User: The target is a response regulatory domain-containing protein from Azospirillum.

Target sequence: MINSQHFRILIVEDDALVQLALAETCEAVGYSVTCTHNGHDGLRAFAAAPFDVVVTDLNMPECDGRRMIRELRDKWPRLPIVVVTADPPVGGVRDLKGDAPGVTVLLHKPMHANALLMALRAIFETKDIP

Starting binder: MARRRRRRRRKKLSKEEAKEVAKEMEEVMKEIEENPDLPIKEALRMLANILTAAQGNPELFEKLRKVLYEKYPKFKEEVEKKEKEIEEKQ

Here is the predicted structure of the unmutated complex.
Amino acid sequence: MINSQHFRILIVEDDALVQLALAETCEAVGYSVTCTHNGHDGLRAFAAAPFDVVVTDLNMPECDGRRMIRELRDKWPRLPIVVVTADPPVGGVRDLKGDAPGVTVLLHKPMHANALLMALRAIFETKDIP
Amino acid sequence: MARRRRRRRRKKLSKEEAKEVAKEMEEVMKEIEENPDLPIKEALRMLANILTAAQGNPELFEKLRKVLYEKYPKFKEEVEKKEKEIEEKQ
């Protein structure tokens, strides 16, 4: 078990069942999870409270994941973002990251939850190193 | 006039991807069904691996949802309450 630090994860996911499953997976290893169902609510949640990482799909119904990512990059350029998608951009992670210094991780669907957990661990272990 | 939700389409899985997801899904669903005392939180952990993939195929996703709701009726109520809360925010 990594350290008792309680990292805060914002999950942007439009399906209630998927939200609950992903939240349970992350909470089981000690993370604190907030879920929103669209990018607009995700941006509002992030403005209201700090988060250590955002996990989002690009192609959610009623949600412009790409617009949300651009706004997050503009306001919080160092924020790590994990993108889970079946339809990756042609330029790969570079198209999503642009010039921002924050970590961007692209996970392809179909995705095992272990891949998400490994990505989160890698992000947070870098932050833990003095 | 009836209010209809306009949704962006999710990218569909390829036929090969859908077969692989369906196979893994059947294995997990069998484990869930064969364990009468399995808590919902454990079932959700077992399913998280394939839930995001199954979203690319509505028939597979609906099959999974039905198995969960049949075994865990209180969880069904929780999901439906959350769905209603999401809808009311729109």

Reply: All structures and effects on binding here are computed predictions, not measurements.

User: What does K41S do to the binder?

Reply: K41, in helix 2, rests against target E24. The mutant ranks about level with the starting design, which remains the baseline. Serine still touches E24, suggesting that this contact needs neither lysine's length nor its charge.

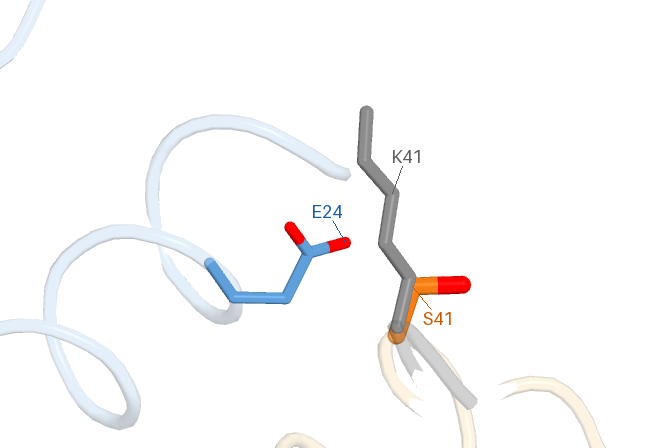
K41S beside target E24, with the old side chain in gray, the new one in orange and the target in blue. The close-ups each come from a single predicted structure, whose polar contacts are dashed; only those that persist from model to model count as bonds in the text.

User: What about R7I?

Reply: R7 lies in a binder loop and has no lasting contact with the target. Computed binding is essentially unchanged. Isoleucine finds no partner either, and a few contact shifts elsewhere bring no net gain.

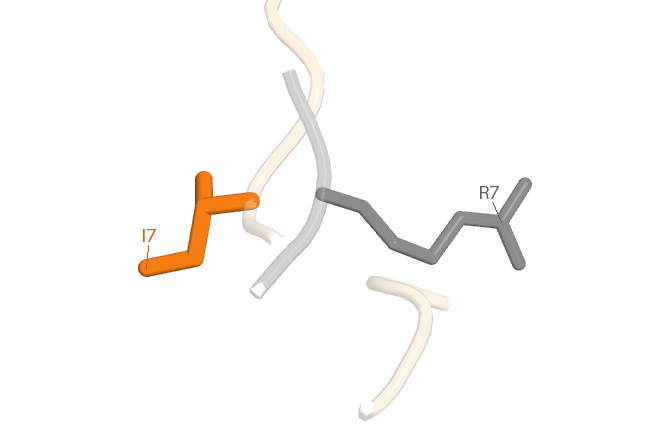
R7I, with the old binder laid onto the new pose and no target residue near enough to draw.

User: And F75Y?

Reply: F75, in helix 4, lies against target L17 and L20. This mutant ranks worse. Tyrosine keeps both contacts, but binder K11 stops packing against target D87, and binder T52 loses a backbone hydrogen bond to target K109. A hydroxyl may be costly to bury beside two leucines, though the contacts do not settle the cause.

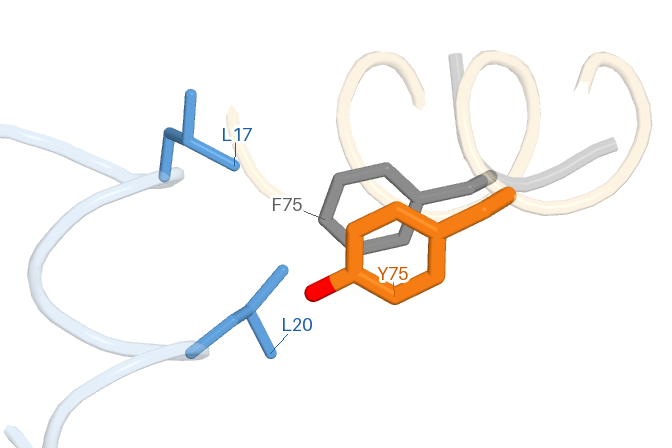
F75Y with target L17 and L20.

User: How does R8W/N49Q/F61H/L68W fare?

Reply: Binder R8 only grazes the target around N59 to P61, while N49 touches target H112 and hydrogen-bonds to the backbone of A113. In helix 3, F61 covers target D15, L17 and V18, and L68 also meets L17. Computed binding goes down sharply. No reliable bound arrangement emerges, so there are no new contacts to read. A polar histidine and a bulky tryptophan might disrupt the packing around target L17, but no one mutation can be blamed.

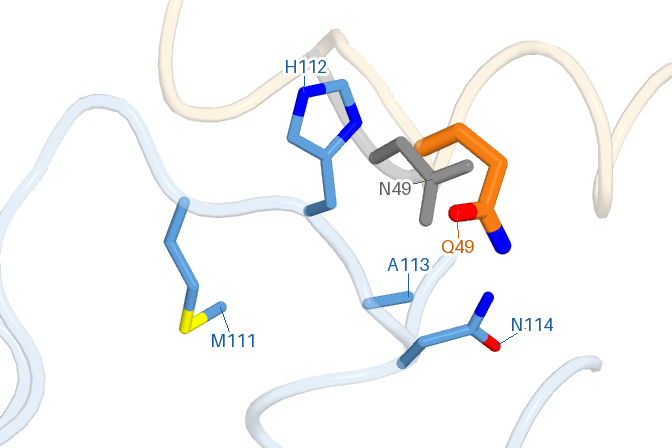
N49Q with target M111, H112, A113 and N114.

User: What happens with R9S?

Reply: R9, in the binder loop, just brushes target N59. The ranking hardly moves. Serine makes no steady contact, so the arginine probably contributes little.

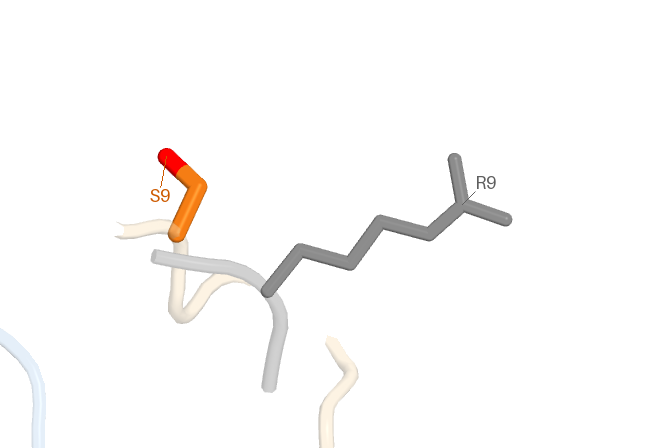
R9S, with no target residue close enough to show.

User: And A48M?

Reply: A48, in helix 2, touches only target A21. Computed binding goes up, and this mutant becomes the baseline. Methionine keeps A21 and also reaches target L22, M111, H112 and A113. Next door, binder N49 gains contact with target P110 and a backbone-to-backbone hydrogen bond with M111. The long, flexible, nonpolar side chain likely fills space that alanine leaves empty. That appears to outweigh the losses, which include the salt bridge from binder R45 to target E24.

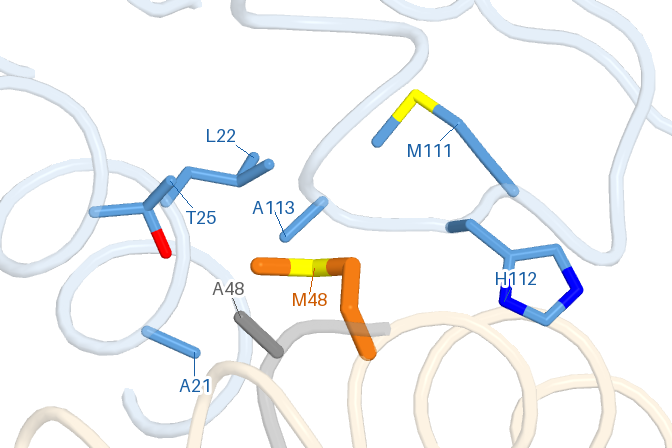
A48M among target A21, L22, T25, M111, H112 and A113.

User: What does R8L/R45W/L51F/K82Y do?

Reply: In this baseline, R8 has no steady partner, R45 touches target A113, L51 meets target L17, and K82 lies along target A16 and L20. The mutant ranks far worse, and its position on the target is uncertain. Three large aromatic side chains may crowd an already close-fitting surface, though their effects cannot be separated.

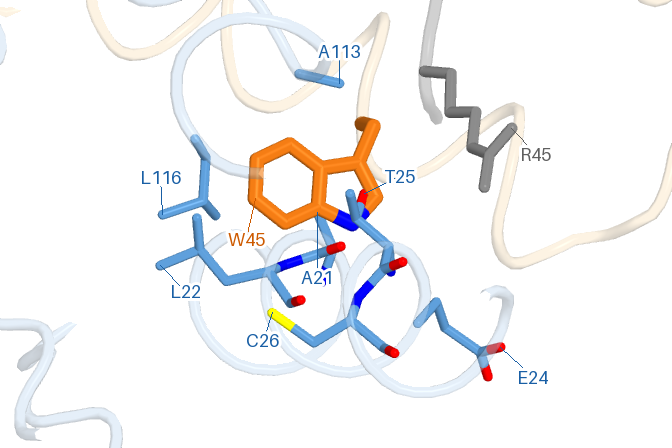
R45W, laid onto the earlier design's pose, near target A21, L22, E24, T25, A113 and L116.

User: How about K11M/R45I/M48F/V79N?

Reply: Binder K11 contacts target A86 and D87, R45 touches target A113, and M48 sits between target A21, L22 and M111 to A113. V79, in helix 4, meets target A16, L17 and L20. Here computed binding goes down. F48 keeps methionine's partners and adds target T25 and L116, while I45 moves to target E24 and T25. However, M11 and N79 lose steady contact, and binder N49 loses its backbone bond to target M111. Those losses plausibly outweigh the extra packing, but phenylalanine's own effect remains unknown.

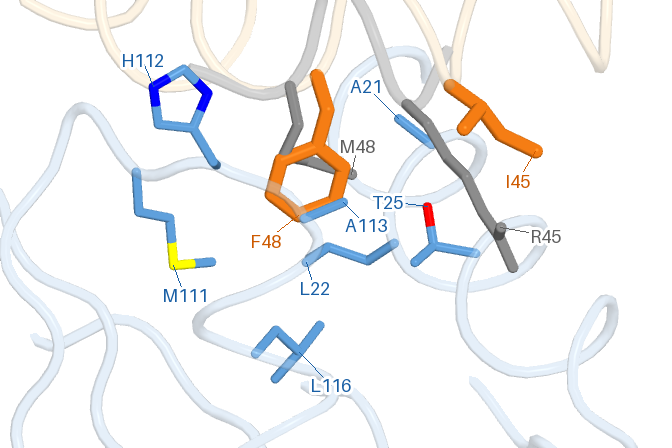
M48F/R45I with target A21, L22, T25, M111, H112, A113 and L116.

User: What about I86F?

Reply: I86, in helix 4, touches target A16 and H37. The result is roughly a tie, so the baseline stays. Phenylalanine meets the same two residues, suggesting that there is room for a ring but little more for it to grip.

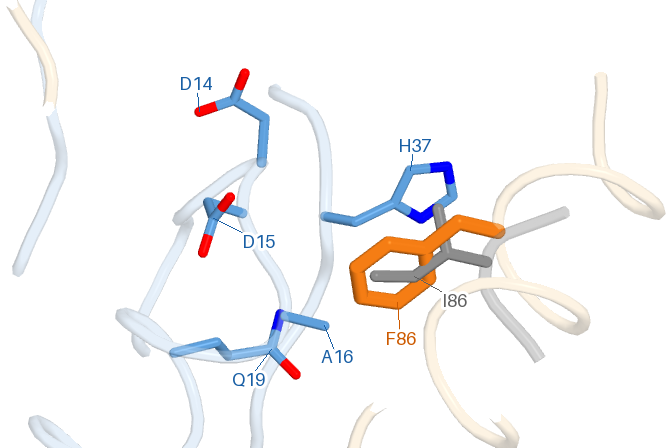
I86F near target D14, D15, A16, Q19 and H37.

User: And R8H?

Reply: R8 has no persistent target contact in the baseline. Computed binding holds steady. Histidine makes none either, as fits a loop position at the edge of the interface.

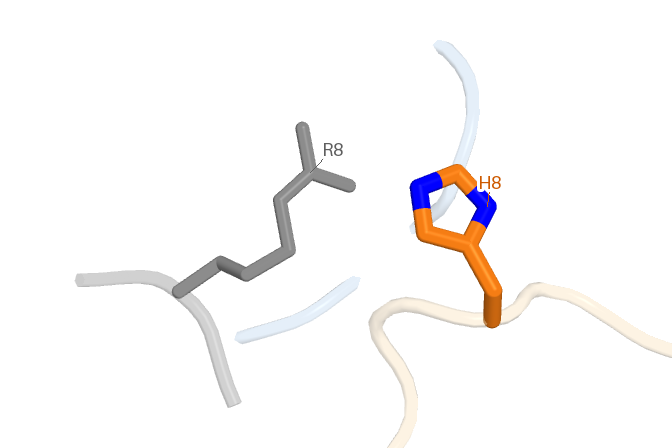
R8H, with the old binder laid onto the new pose and no target residue within drawing range.

User: What comes of I40L/K41S/E78R/I86F?

Reply: Neither I40 nor K41 holds a steady contact in this baseline. E78, in helix 4, touches target L20 and sits near the like charge of target E24, while I86 meets target A16 and H37. The mutant ranks better, and all four mutations join A48M in the baseline. R78 forms a salt bridge with target E24, which S41 also touches and L40 grazes. F86 keeps target H37, and binder L51 gains target V18. Turning repulsion into attraction at position 78 is the likeliest explanation, since K41S and I86F each change little alone, but no mutant isolates E78R.

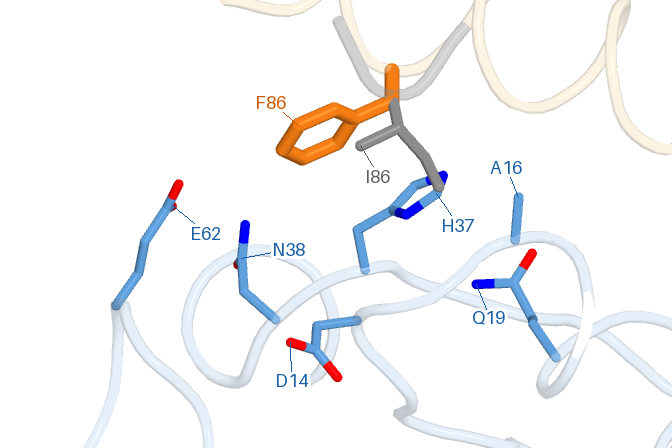
I86F with target D14, A16, Q19, H37, N38 and E62.

User: How does S41R/M48Q/N49Y/Y69F compare?

Reply: S41 touches target E24, and M48 fills the space between target L22 and M111. N49 lies against target P110 and H112 and bonds to the M111 backbone, while Y69 only skims target L17. Computed binding drops steeply, leaving no dependable picture of the complex. Polar glutamine may be a poor substitute in methionine's largely nonpolar pocket, although the other mutations could contribute.

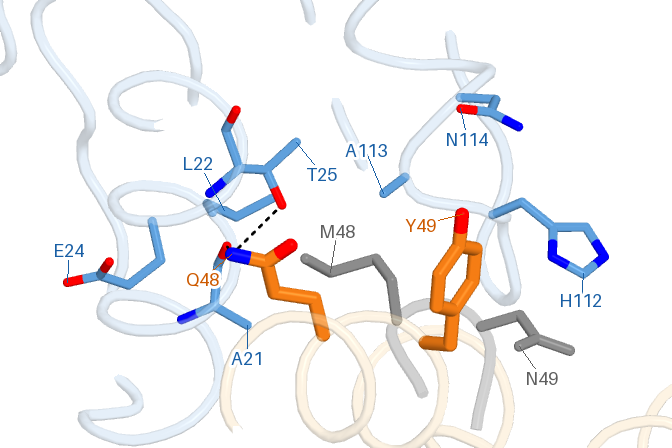
M48Q/N49Y with target A21, L22, E24, T25, H112, A113 and N114.

User: And N49Y alone?

Reply: N49 again starts with target P110, H112 and the backbone bond to M111. This mutant ranks about the same and is not carried forward. Tyrosine preserves those contacts and also leans on M111. A bond between backbones needs no particular side chain, which may explain the tolerance. N49Y by itself therefore does not account for the previous drop.

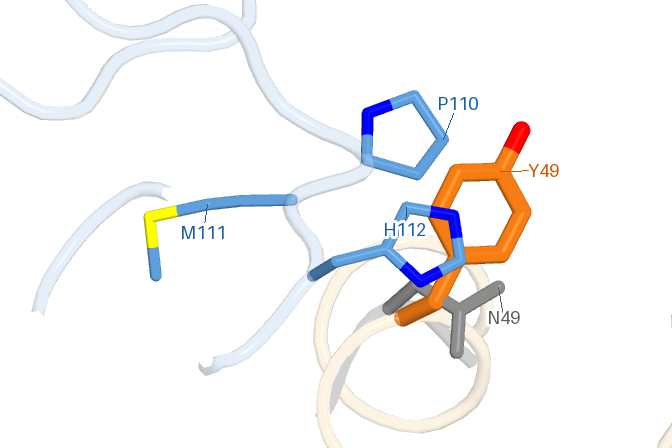
N49Y beside target P110, M111 and H112.

User: What about R8L/R10L/M48R/K82T?

Reply: R8 now touches target P61, and R10 forms salt bridges with target E13, D14 and D57, despite the nearby positive charge of target K109. M48 occupies its pocket, and K82 meets target A16 and L20. The mutant ranks much worse and cannot be placed on the target with confidence. Leucine cannot pair with the acidic cluster, and arginine at 48 would bring charge into nonpolar surroundings. Either could be costly, but neither is tested alone.

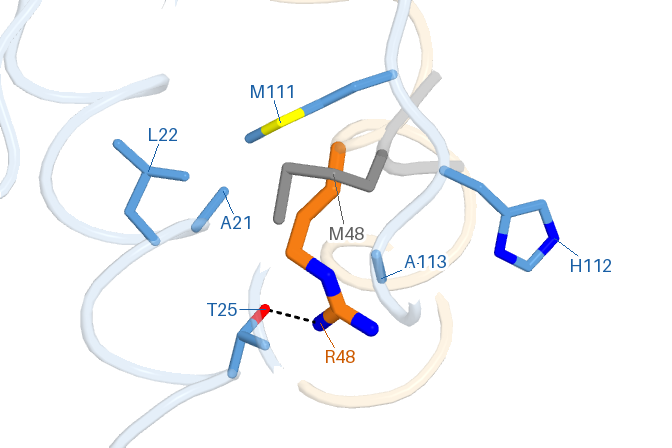
M48R among target A21, L22, T25, M111, H112 and A113.

User: What does R65K/F75Y/R78K/K89L do?

Reply: R65, in helix 3, pairs with target D15 and touches L17. F75 covers target L17 and L20, R78 pairs with target E24, and K89 grazes target D41. Computed binding goes down. K65 keeps L17 but loses the salt bridge, whereas K78 retains its bridge and touches L20. Y75 adds a hydrogen bond to the L17 backbone, and L89 stays marginal. The missing D15 pairing may matter, as may F75Y, which also ranks worse alone in the starting design.

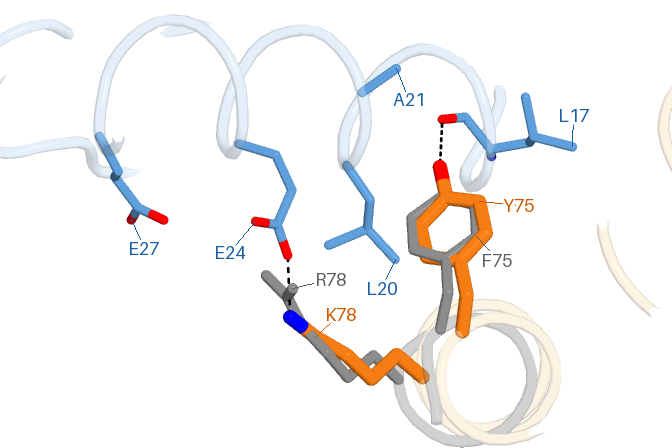
F75Y/R78K with target L17, L20, A21, E24 and E27.

User: And F61Y?

Reply: F61 rests on target D15, L17 and V18. There is no appreciable change in rank, and the baseline stands. Tyrosine gains a hydrogen bond to D15 but gives up V18, and binder Q55 loses its hydrogen bond to target E13. The gain and losses seem to cancel.

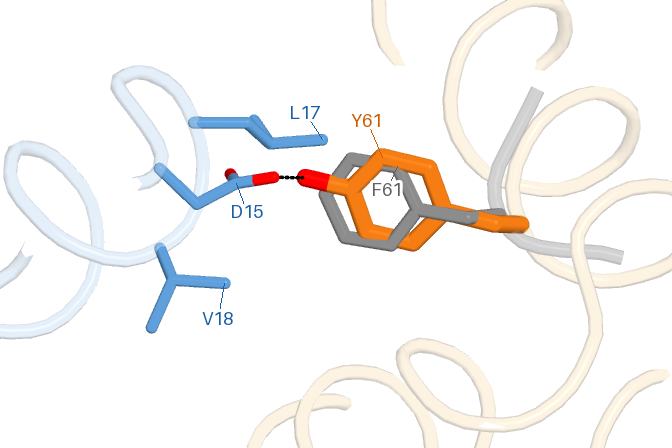
F61Y with target D15, L17 and V18.

User: Which design ranks best overall?

Reply: The one carrying I40L/K41S/A48M/E78R/I86F, which ranks far better than the start and has a confidently predicted interface.

Its sequence: MARRRRRRRRKKLSKEEAKEVAKEMEEVMKEIEENPDLPLSEALRMLMNILTAAQGNPELFEKLRKVLYEKYPKFKERVEKKEKEFEEKQ

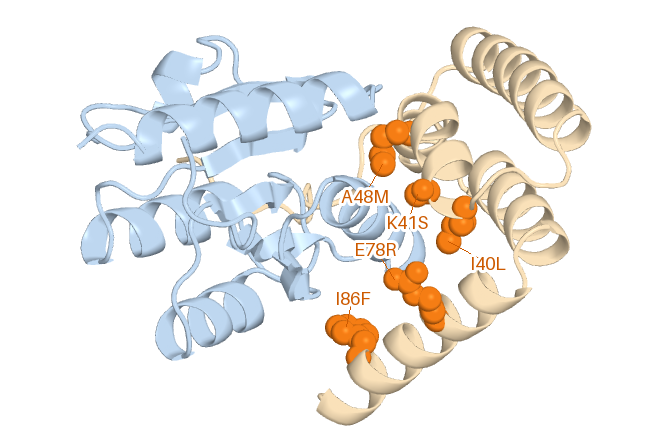
The final complex, with the target in pale blue, the binder in pale orange and side chains that differ from the start as orange spheres.

User: What does this target want from a binder?

Reply: The predictions favor a long nonpolar side chain at binder position 48, reaching between target A21, L22 and M111 to A113. Methionine there is the only gain traced to a single mutation. They also favor nonpolar cover over target L17, V18 and L20, supplied by binder L51, F61, F75 and V79.

Around that core, the favored design sets positive charges against the target's acids: binder R10 against E13, D14 and D57, R65 against D15, and R78 against E24. Support for these pairings comes from contacts and combined mutations. Binder N49 and T52 hydrogen-bond to the target's M111 backbone, and Q55 to target E13 and K109.

Binder positions 7 to 9, 41, 49 and 86 tolerate the single substitutions tried, and 61 accepts tyrosine. The predictions argue against tyrosine at 75. Less certainly, because these changes come in groups, they also disfavor polar or charged residues at 48, a polar residue at 79, an acid facing target E24, giving up R10 or R65, and adding several bulky rings to the contact surface at once.